# Side-chain substitutions in a minibinder against Cas2

The target was the bacterial CRISPR-associated endoribonuclease Cas2.

Target sequence: MTRRHYLVSYDISDDRRRNAVFKILEGQGDHVQYSVFFCEFNDRELAEVRARLRREINTTEDQVLLVDLGPSAAPLEHGIECLGRPYAPSVRTLVV

Starting binder: MKNPFTYKEGKESKEEQALRFLREVKPYVSPEIFKKVKAFSMHVAATPPGKGIDIDELREALQ

Predicted complex (target, then binder):
């Protein structure tokens, strides 16, 4: 299954629900700014995270946004999907 | 239990956190991806806690 990057934000006023959502996302991605995680999911992982988030949030008070950024950095054969580090095996490496 | 989101070391404002993240991520994503990351990250930083993000405004910012 193809892995994709997501930005996930939440705005949850209740401390218990907010901490539960944080724990879910902490296991899935990097905490990059206040209430924002940078995550990588395949379709199965996304479905599982969605289900867990839905069980924790209050649908009238809380907001959780998931923004699909597109395919993750691919193995070296995906030239336009090179997220993270560049694909360039012949590129000179800085020597220290 | 610690509240890991409320009190970050260094006392960065939400805008400062967003700008730091954007600098850190920029060399690792395509320009197209970076544009989306920037729009989202800055929009979240500008939204007061408890107000929630206006999805129509966000959709426009991500275009």
């Amino acid at each position: 299954m193809t892995r994709r990057h997501y930005l996930v934000s939440y705005d949850i006023s209740d401390d218990r629900r907010r901490n539960a959502v944080f724990k879910i996302l902490e296991g899935q991605g990097d905490h990059v700014q206040y209430s924002v995680f940078f995550c990588e999911f395949n379709d199965r992982e996304l479905a599982e995270v969605r289900a867990r988030l839905r069980r924790e949030i209050n649908t009238t008070e809380d907001q959780v946004l998931l923004v699909d950024l597109g395919p993750s950095a691919a193995p070296l054969e995906h030239g336009i999907e090179c997220l993270g580090r560049p694909y360039a095996p012949s590129v000179r490496t800085l020597v220290v | 239990m610690k509240n890991p989101f409320t009190y970050k070391e260094g006392k960065e404002s939400k805008e400062e956190q967003a700008l730091r993240f954007l600098r850190e991520v920029k060399p690792y994503v395509s320009p197209e991806i970076f544009k989306k990351v920037k729009a989202f990250s800055m929009h979240v930083a500008a939204t007061p806690p408890g107000k929630g993000i206006d999805i129509d405004e966000l959709r426009e910012a991500l275009q």

All structures and outcomes here were computed rather than measured, so read every effect on binding as a prediction.

## 1. P4→N and S41→T

The mutant with P4→N and S41→T was predicted to be affinity-lowering. Binder P4, in a loop, had no stable contact, whereas S41 in helix 2 hydrogen-bonded to target Q33 through both backbone and side chain. Threonine's extra methyl may have crowded that arrangement, but the mutant could not be placed reliably and neither substitution was tested alone.

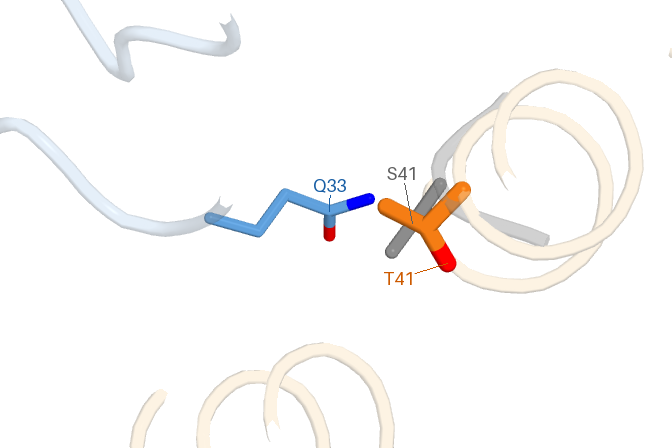
S41→T beside target Q33, laid onto the earlier pose, with the old side chain gray, the new one orange and target residues blue. In every panel, a dashed line is a polar contact in that particular model; the discussion ignores those that don't recur across predictions.

## 2. Q17→R and Y28→L

With Q17→R and Y28→L, both in helix 1, the modelled complex was likely looser than the starting one. Binder Q17 had hydrogen-bonded to the backbone of target Y34, while binder Y28 had no regular partner. The longer, charged arginine may have been a poor stand-in for the amide, though two changes and an uncertain pose left the cause open.

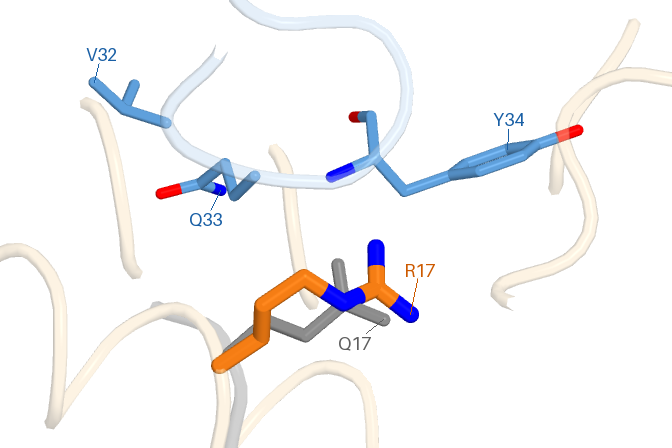
Q17→R laid onto the earlier pose, near target V32, Q33 and Y34.

## 3. P48→Y

When P48→Y was applied, binding was expected to weaken sharply. The binder's loop proline had only grazed target D11, and the mutant had no dependable pose. Proline restricts the backbone, so its value may have been in shaping the loop, which a bulky, less constrained tyrosine could disturb.

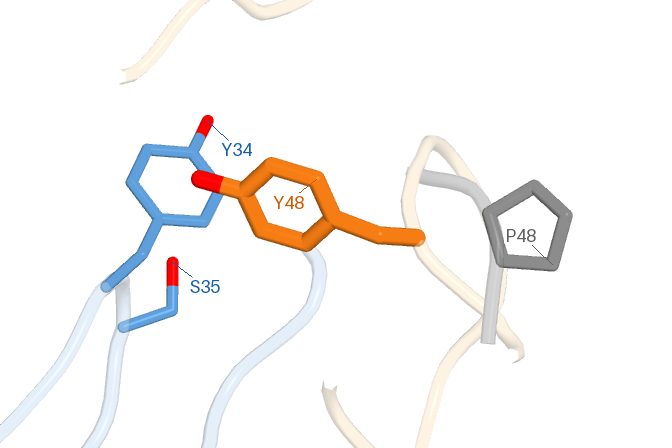
P48→Y laid onto the earlier pose, near target Y34 and S35.

## 4. K14→R

Introducing K14→R raised the binder's predicted affinity, making this the best design so far. The helix 1 lysine had no lasting contact, whereas arginine just reached target Y34. Arginine keeps the positive charge and adds a flat guanidinium group that suits aromatic rings, although so light a touch offered only a tentative explanation.

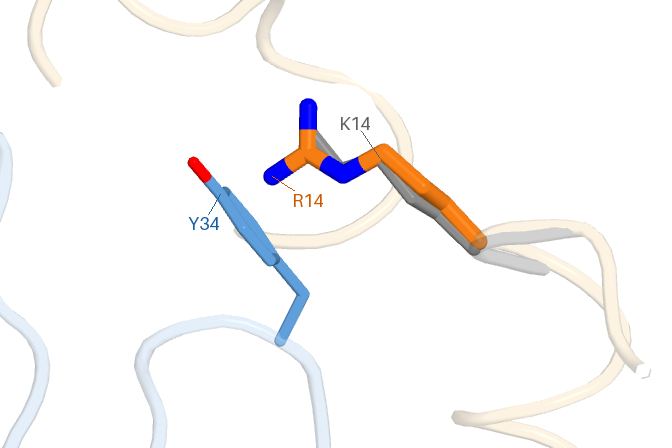
K14→R beside target Y34, with the old binder laid onto the new pose.

## 5. N3→Y and R20→W

Carrying N3→Y and R20→W, the binder was predicted to bind about as before, and the pair was not kept. Binder N3, in a loop, had hydrogen-bonded to target D30; tyrosine only brushed target H5, D30 and E40. In helix 1, binder R20 had hydrogen-bonded to the backbone of target V32, a residue that tryptophan merely skimmed. The pose also shifted, which may have offset the lost bonds.

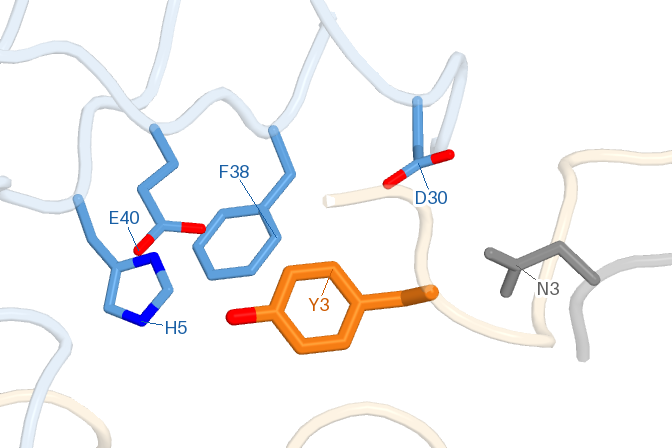
N3→Y near target H5, D30, F38 and E40, with the old binder laid onto the new pose.

## 6. Q17→L

The binder bearing Q17→L underperformed the best design so far in the predictions. Leucine still rested against target Q33 but could not make glutamine's hydrogen bond to the backbone of target Y34. Elsewhere, binder P49 gained contact with target Y34, and binder Y7 lost target V32. Together with mutant 2, this suggested that the site preferred a neutral amide of glutamine's reach.

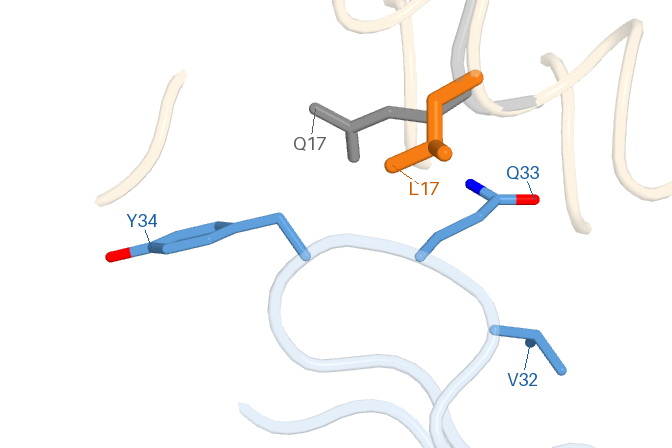
Q17→L near target V32, Q33 and Y34, with the old binder laid onto the new pose.

## 7. A18→H

Mutant A18→H was computed to be strongly affinity-lowering. Binder A18 in helix 1 lay just within reach of target Q33, and with histidine no reliable pose emerged. A residue with little contact can still have little room, and the imidazole ring may not have fitted.

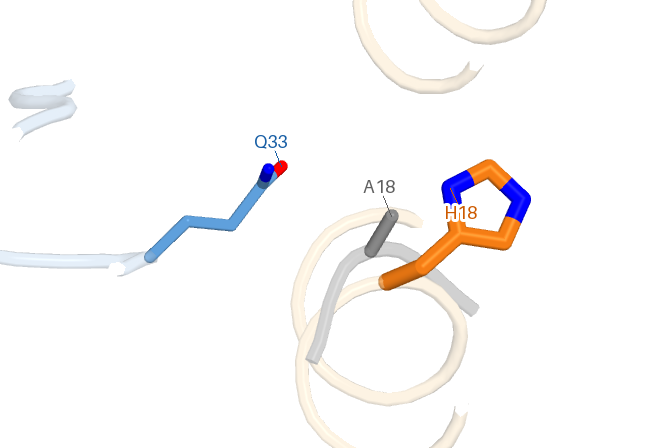
A18→H laid onto the earlier pose, beside target Q33.

## 8. Y28→K

The modelled complex with Y28→K was likely tighter, and this mutant became the best design so far. Neither tyrosine nor lysine at this helix 1 position held a contact with the target, but binder K36 newly leaned against target L76. The benefit was presumably indirect, perhaps through altered surface charge or a small adjustment between the helices.

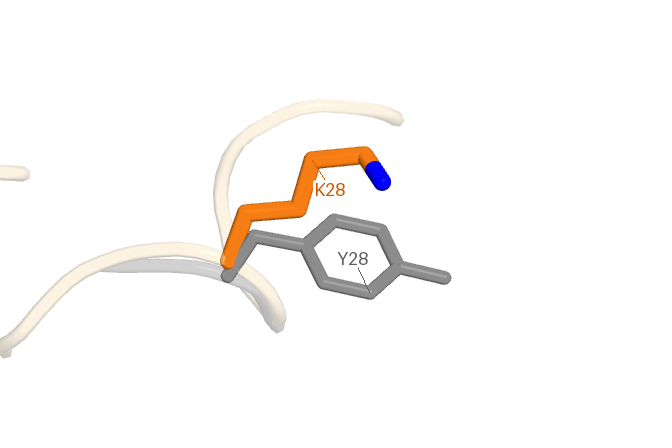
Y28→K with the old binder laid onto the new pose and no target residue close enough to draw.

## 9. A18→M

With A18→M applied, the binder's hold on the target was expected to weaken greatly. Alanine's glancing contact with target Q33 again gave way to an uncertain pose. Flexible, nonpolar methionine fared much like the polar histidine ring, which pointed to size as the shared problem.

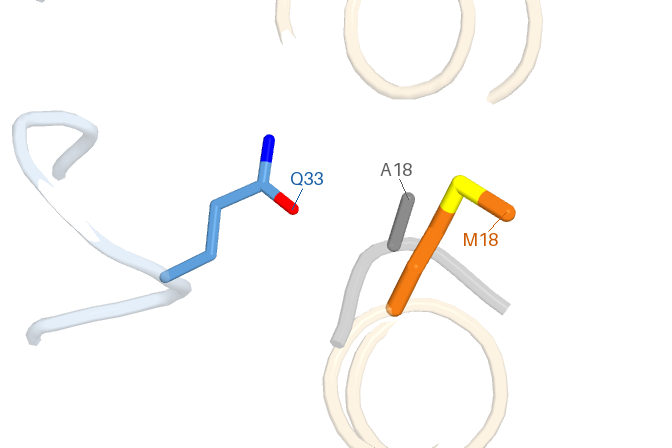
A18→M beside target Q33.

## 10. V25→W and F40→S

Introducing V25→W and F40→S lowered predicted affinity by a wide margin. Binder V25 in helix 1 had sat against target F38, and binder F40 in helix 2 had covered target L7, S9, L65 and V67. The mutant could not be positioned with confidence. Tryptophan may have overfilled one site, and serine may have left a largely hydrophobic patch bare at the other, but their effects could not be separated.

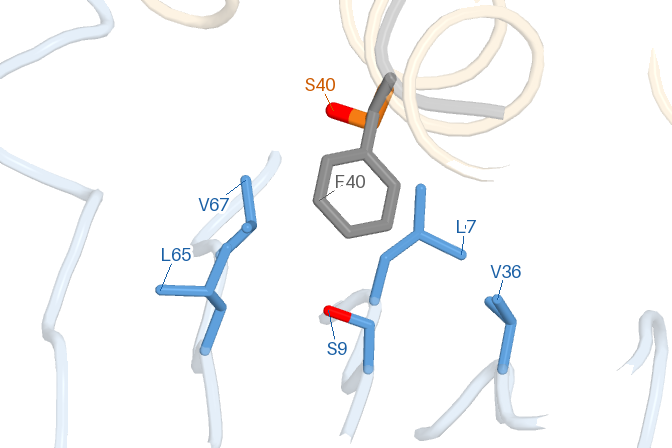
F40→S laid onto the earlier pose, near target L7, S9, V36, L65 and V67.

## 11. K51→F

Given K51→F, the binder was predicted to bind less readily. This loop position kept its backbone hydrogen bond to target D11. Farther away, binder I55 picked up target P86, while binder Y7 lost its packing against target H31, V32 and Q33. That loss, or the removal of a positive charge near the acidic target D11, could have accounted for the decline.

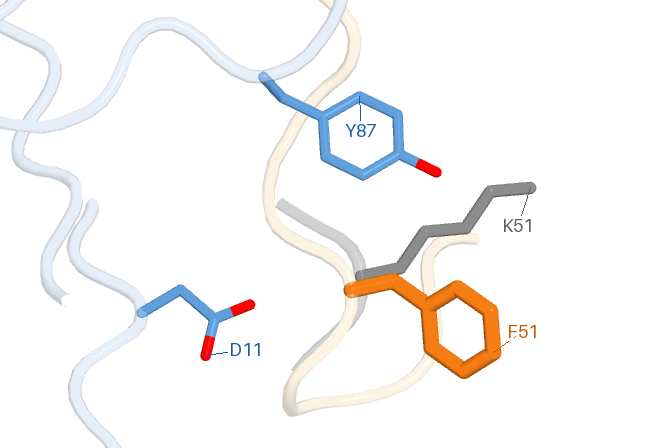
K51→F near target D11 and Y87.

## 12. Y7→F

The binder bearing Y7→F fell short of the best design so far in computed binding. The loop tyrosine had lain against target H31, V32 and Q33; phenylalanine exchanged V32 for target Y34, and binder E32 gained contact with target S72. Since the ring remained well packed, the missing hydroxyl may have mattered for its polarity.

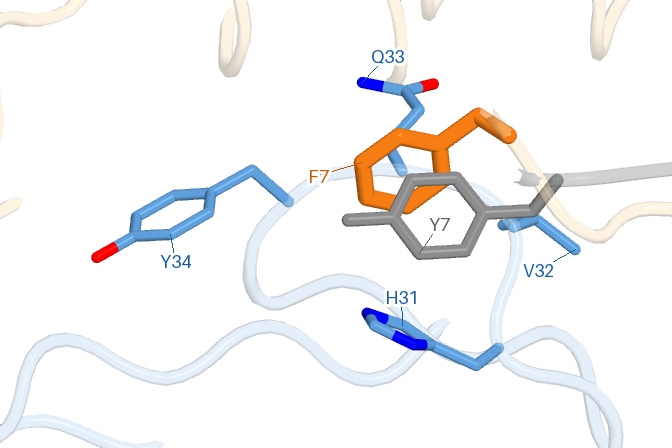
Y7→F alongside target H31, V32, Q33 and Y34.

## 13. G50→L

Mutant G50→L was predicted to be severely affinity-lowering. Leucine retained glycine's backbone hydrogen bond to target D11 and added packing against target S13, while binder Y7 lost target Q33. These contacts did not explain so large a drop. One possibility was that the loop needed a backbone conformation that is easy for glycine and strained for leucine.

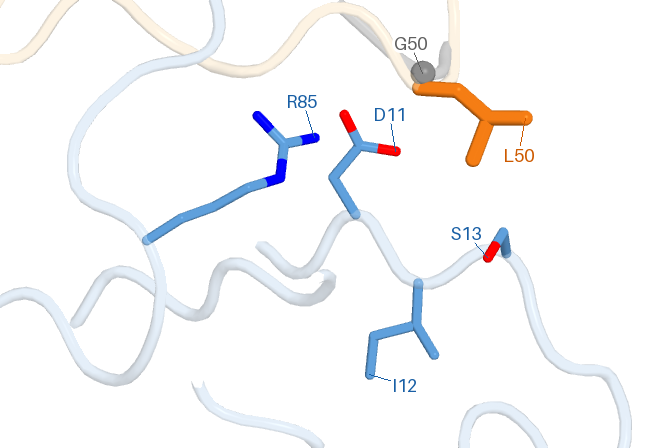
G50→L near target D11, I12, S13 and R85.

## 14. N3→G and Y7→F

The complex modelled with N3→G and Y7→F was likely looser than with the best design so far. Glycine gave up the contact between binder N3 and target D30. Binder F7 kept target H31, V32 and Q33 and added Y34, and binder I55 gained target P86. Y7→F had already been unfavorable alone, so the result said little about glycine.

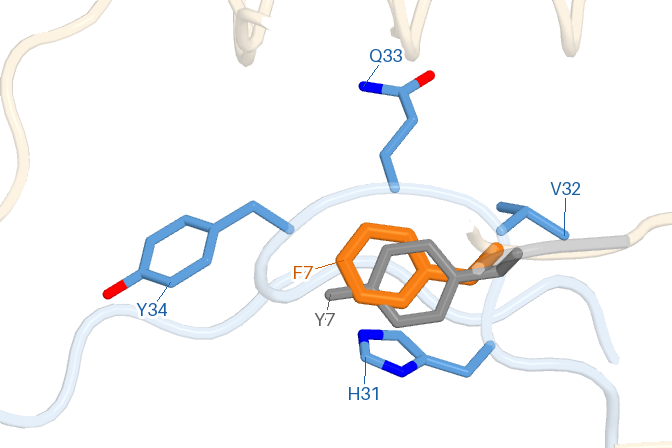
Y7→F in the double mutant, alongside target H31, V32, Q33 and Y34.

## 15. P49→A

When P49→A was applied, binding was expected to weaken. The binder's loop proline had rested on target Y34, whereas alanine only grazed target D11. Binder I33 gained target S72, but binder Y7 lost target V32. Proline rings pair well with aromatic faces, and a lone methyl was probably too small to take over.

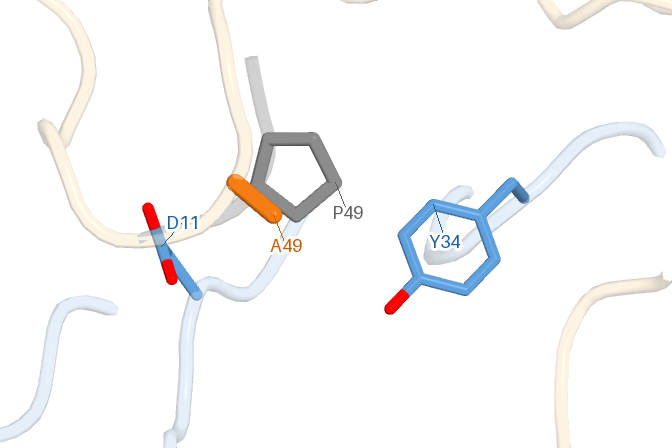
P49→A near target D11 and Y34.

## 16. P49→I and I55→V

Introducing P49→I and I55→V raised predicted affinity, and both were carried forward. Binder I49 preserved the packing against target Y34 that alanine had lost, consistent with a need for nonpolar bulk there. In helix 3, binder I55 had contacted target L65, I80, Y87 and A88, yet the shorter valine had no stable partner. The contacts therefore did not explain the gain, and neither substitution could be credited alone.

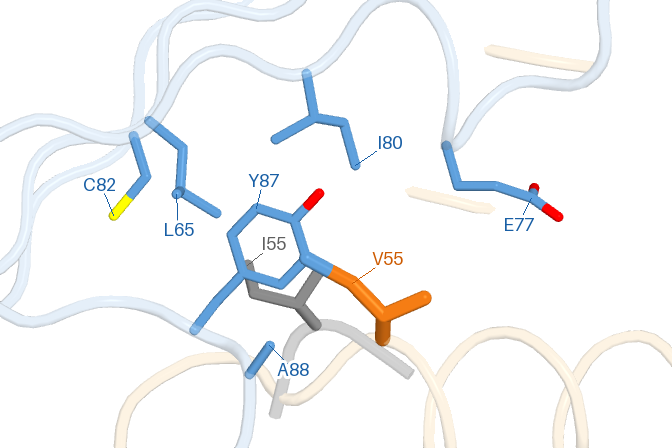
I55→V near target L65, E77, I80, C82, Y87 and A88.

## 17. N3→G and T47→I

With N3→G and T47→I, the binder was predicted to bind far more readily, and both were kept. Little changed at either loop site: binder position 3 still brushed target D30, and binder position 47 still lacked a regular partner.

Elsewhere, binder R14 settled against target Y34, binder I33 reached target G70, and binder I53 formed a backbone-to-backbone hydrogen bond with target A88. Binder V37 lost target L7, and binder G50 and G52 lost their backbone bonds to target D11. This suggested that the loop before helix 3 had reseated, although each substitution's share remained unknown.

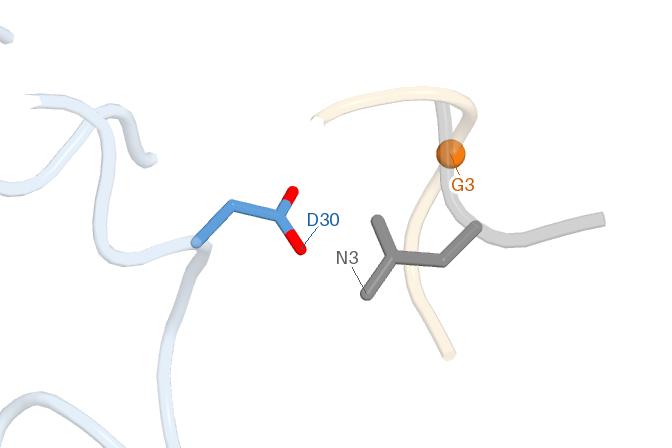
N3→G beside target D30.

## The final design and what Cas2 wanted

Mutant 17 was the best design overall, with a confidently modelled interface and far better predicted binding than the start. It carried N3→G, K14→R, Y28→K, T47→I, P49→I and I55→V.

Final binder: MKGPFTYKEGKESREEQALRFLREVKPKVSPEIFKKVKAFSMHVAAIPIGKGIDVDELREALQ

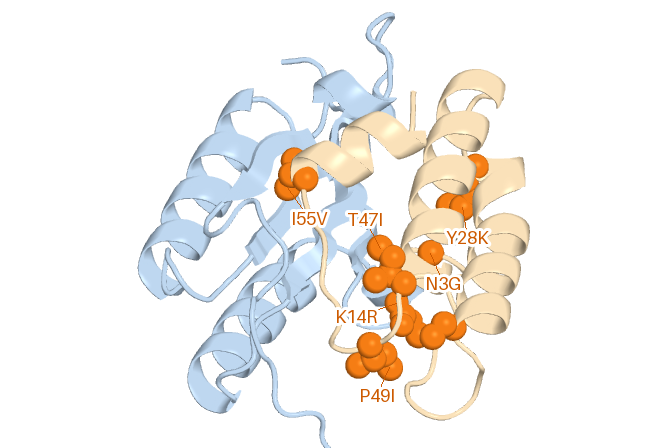
The whole final complex, with the target pale blue, the binder pale orange and side chains that differ from the start as orange spheres.

The predictions favored hydrophobic cover over the target's strands. Binder F21 lay on target L7, V32 and F38, and binder F40 on target L7, S9 and V67, flanked by the binder's nonpolar F5, V25, I33 and V37. Toward the C-terminus, binder I53 and V55 combined aliphatic packing with backbone hydrogen bonds to target A88 and P86, respectively, the valine having found partners in the final complex.

Around target Q33 and Y34, they favored specific polar groups. Binder S41 hydrogen-bonded to target Q33, and binder Q17 and Y7 to the backbone of target Y34, which may explain why leucine and phenylalanine were poor replacements. Target Y34 also took packing from an arginine at binder position 14 and a nonpolar residue larger than alanine at 49.

On the binder, the predictions argued most strongly against enlarging A18 or G50, replacing P48 with tyrosine, and combining a bulky residue at 25 with a small polar one at 40. They also favored keeping lysine over phenylalanine at 51, and preserving the Y7 hydroxyl and Q17 amide over nonpolar packing alone.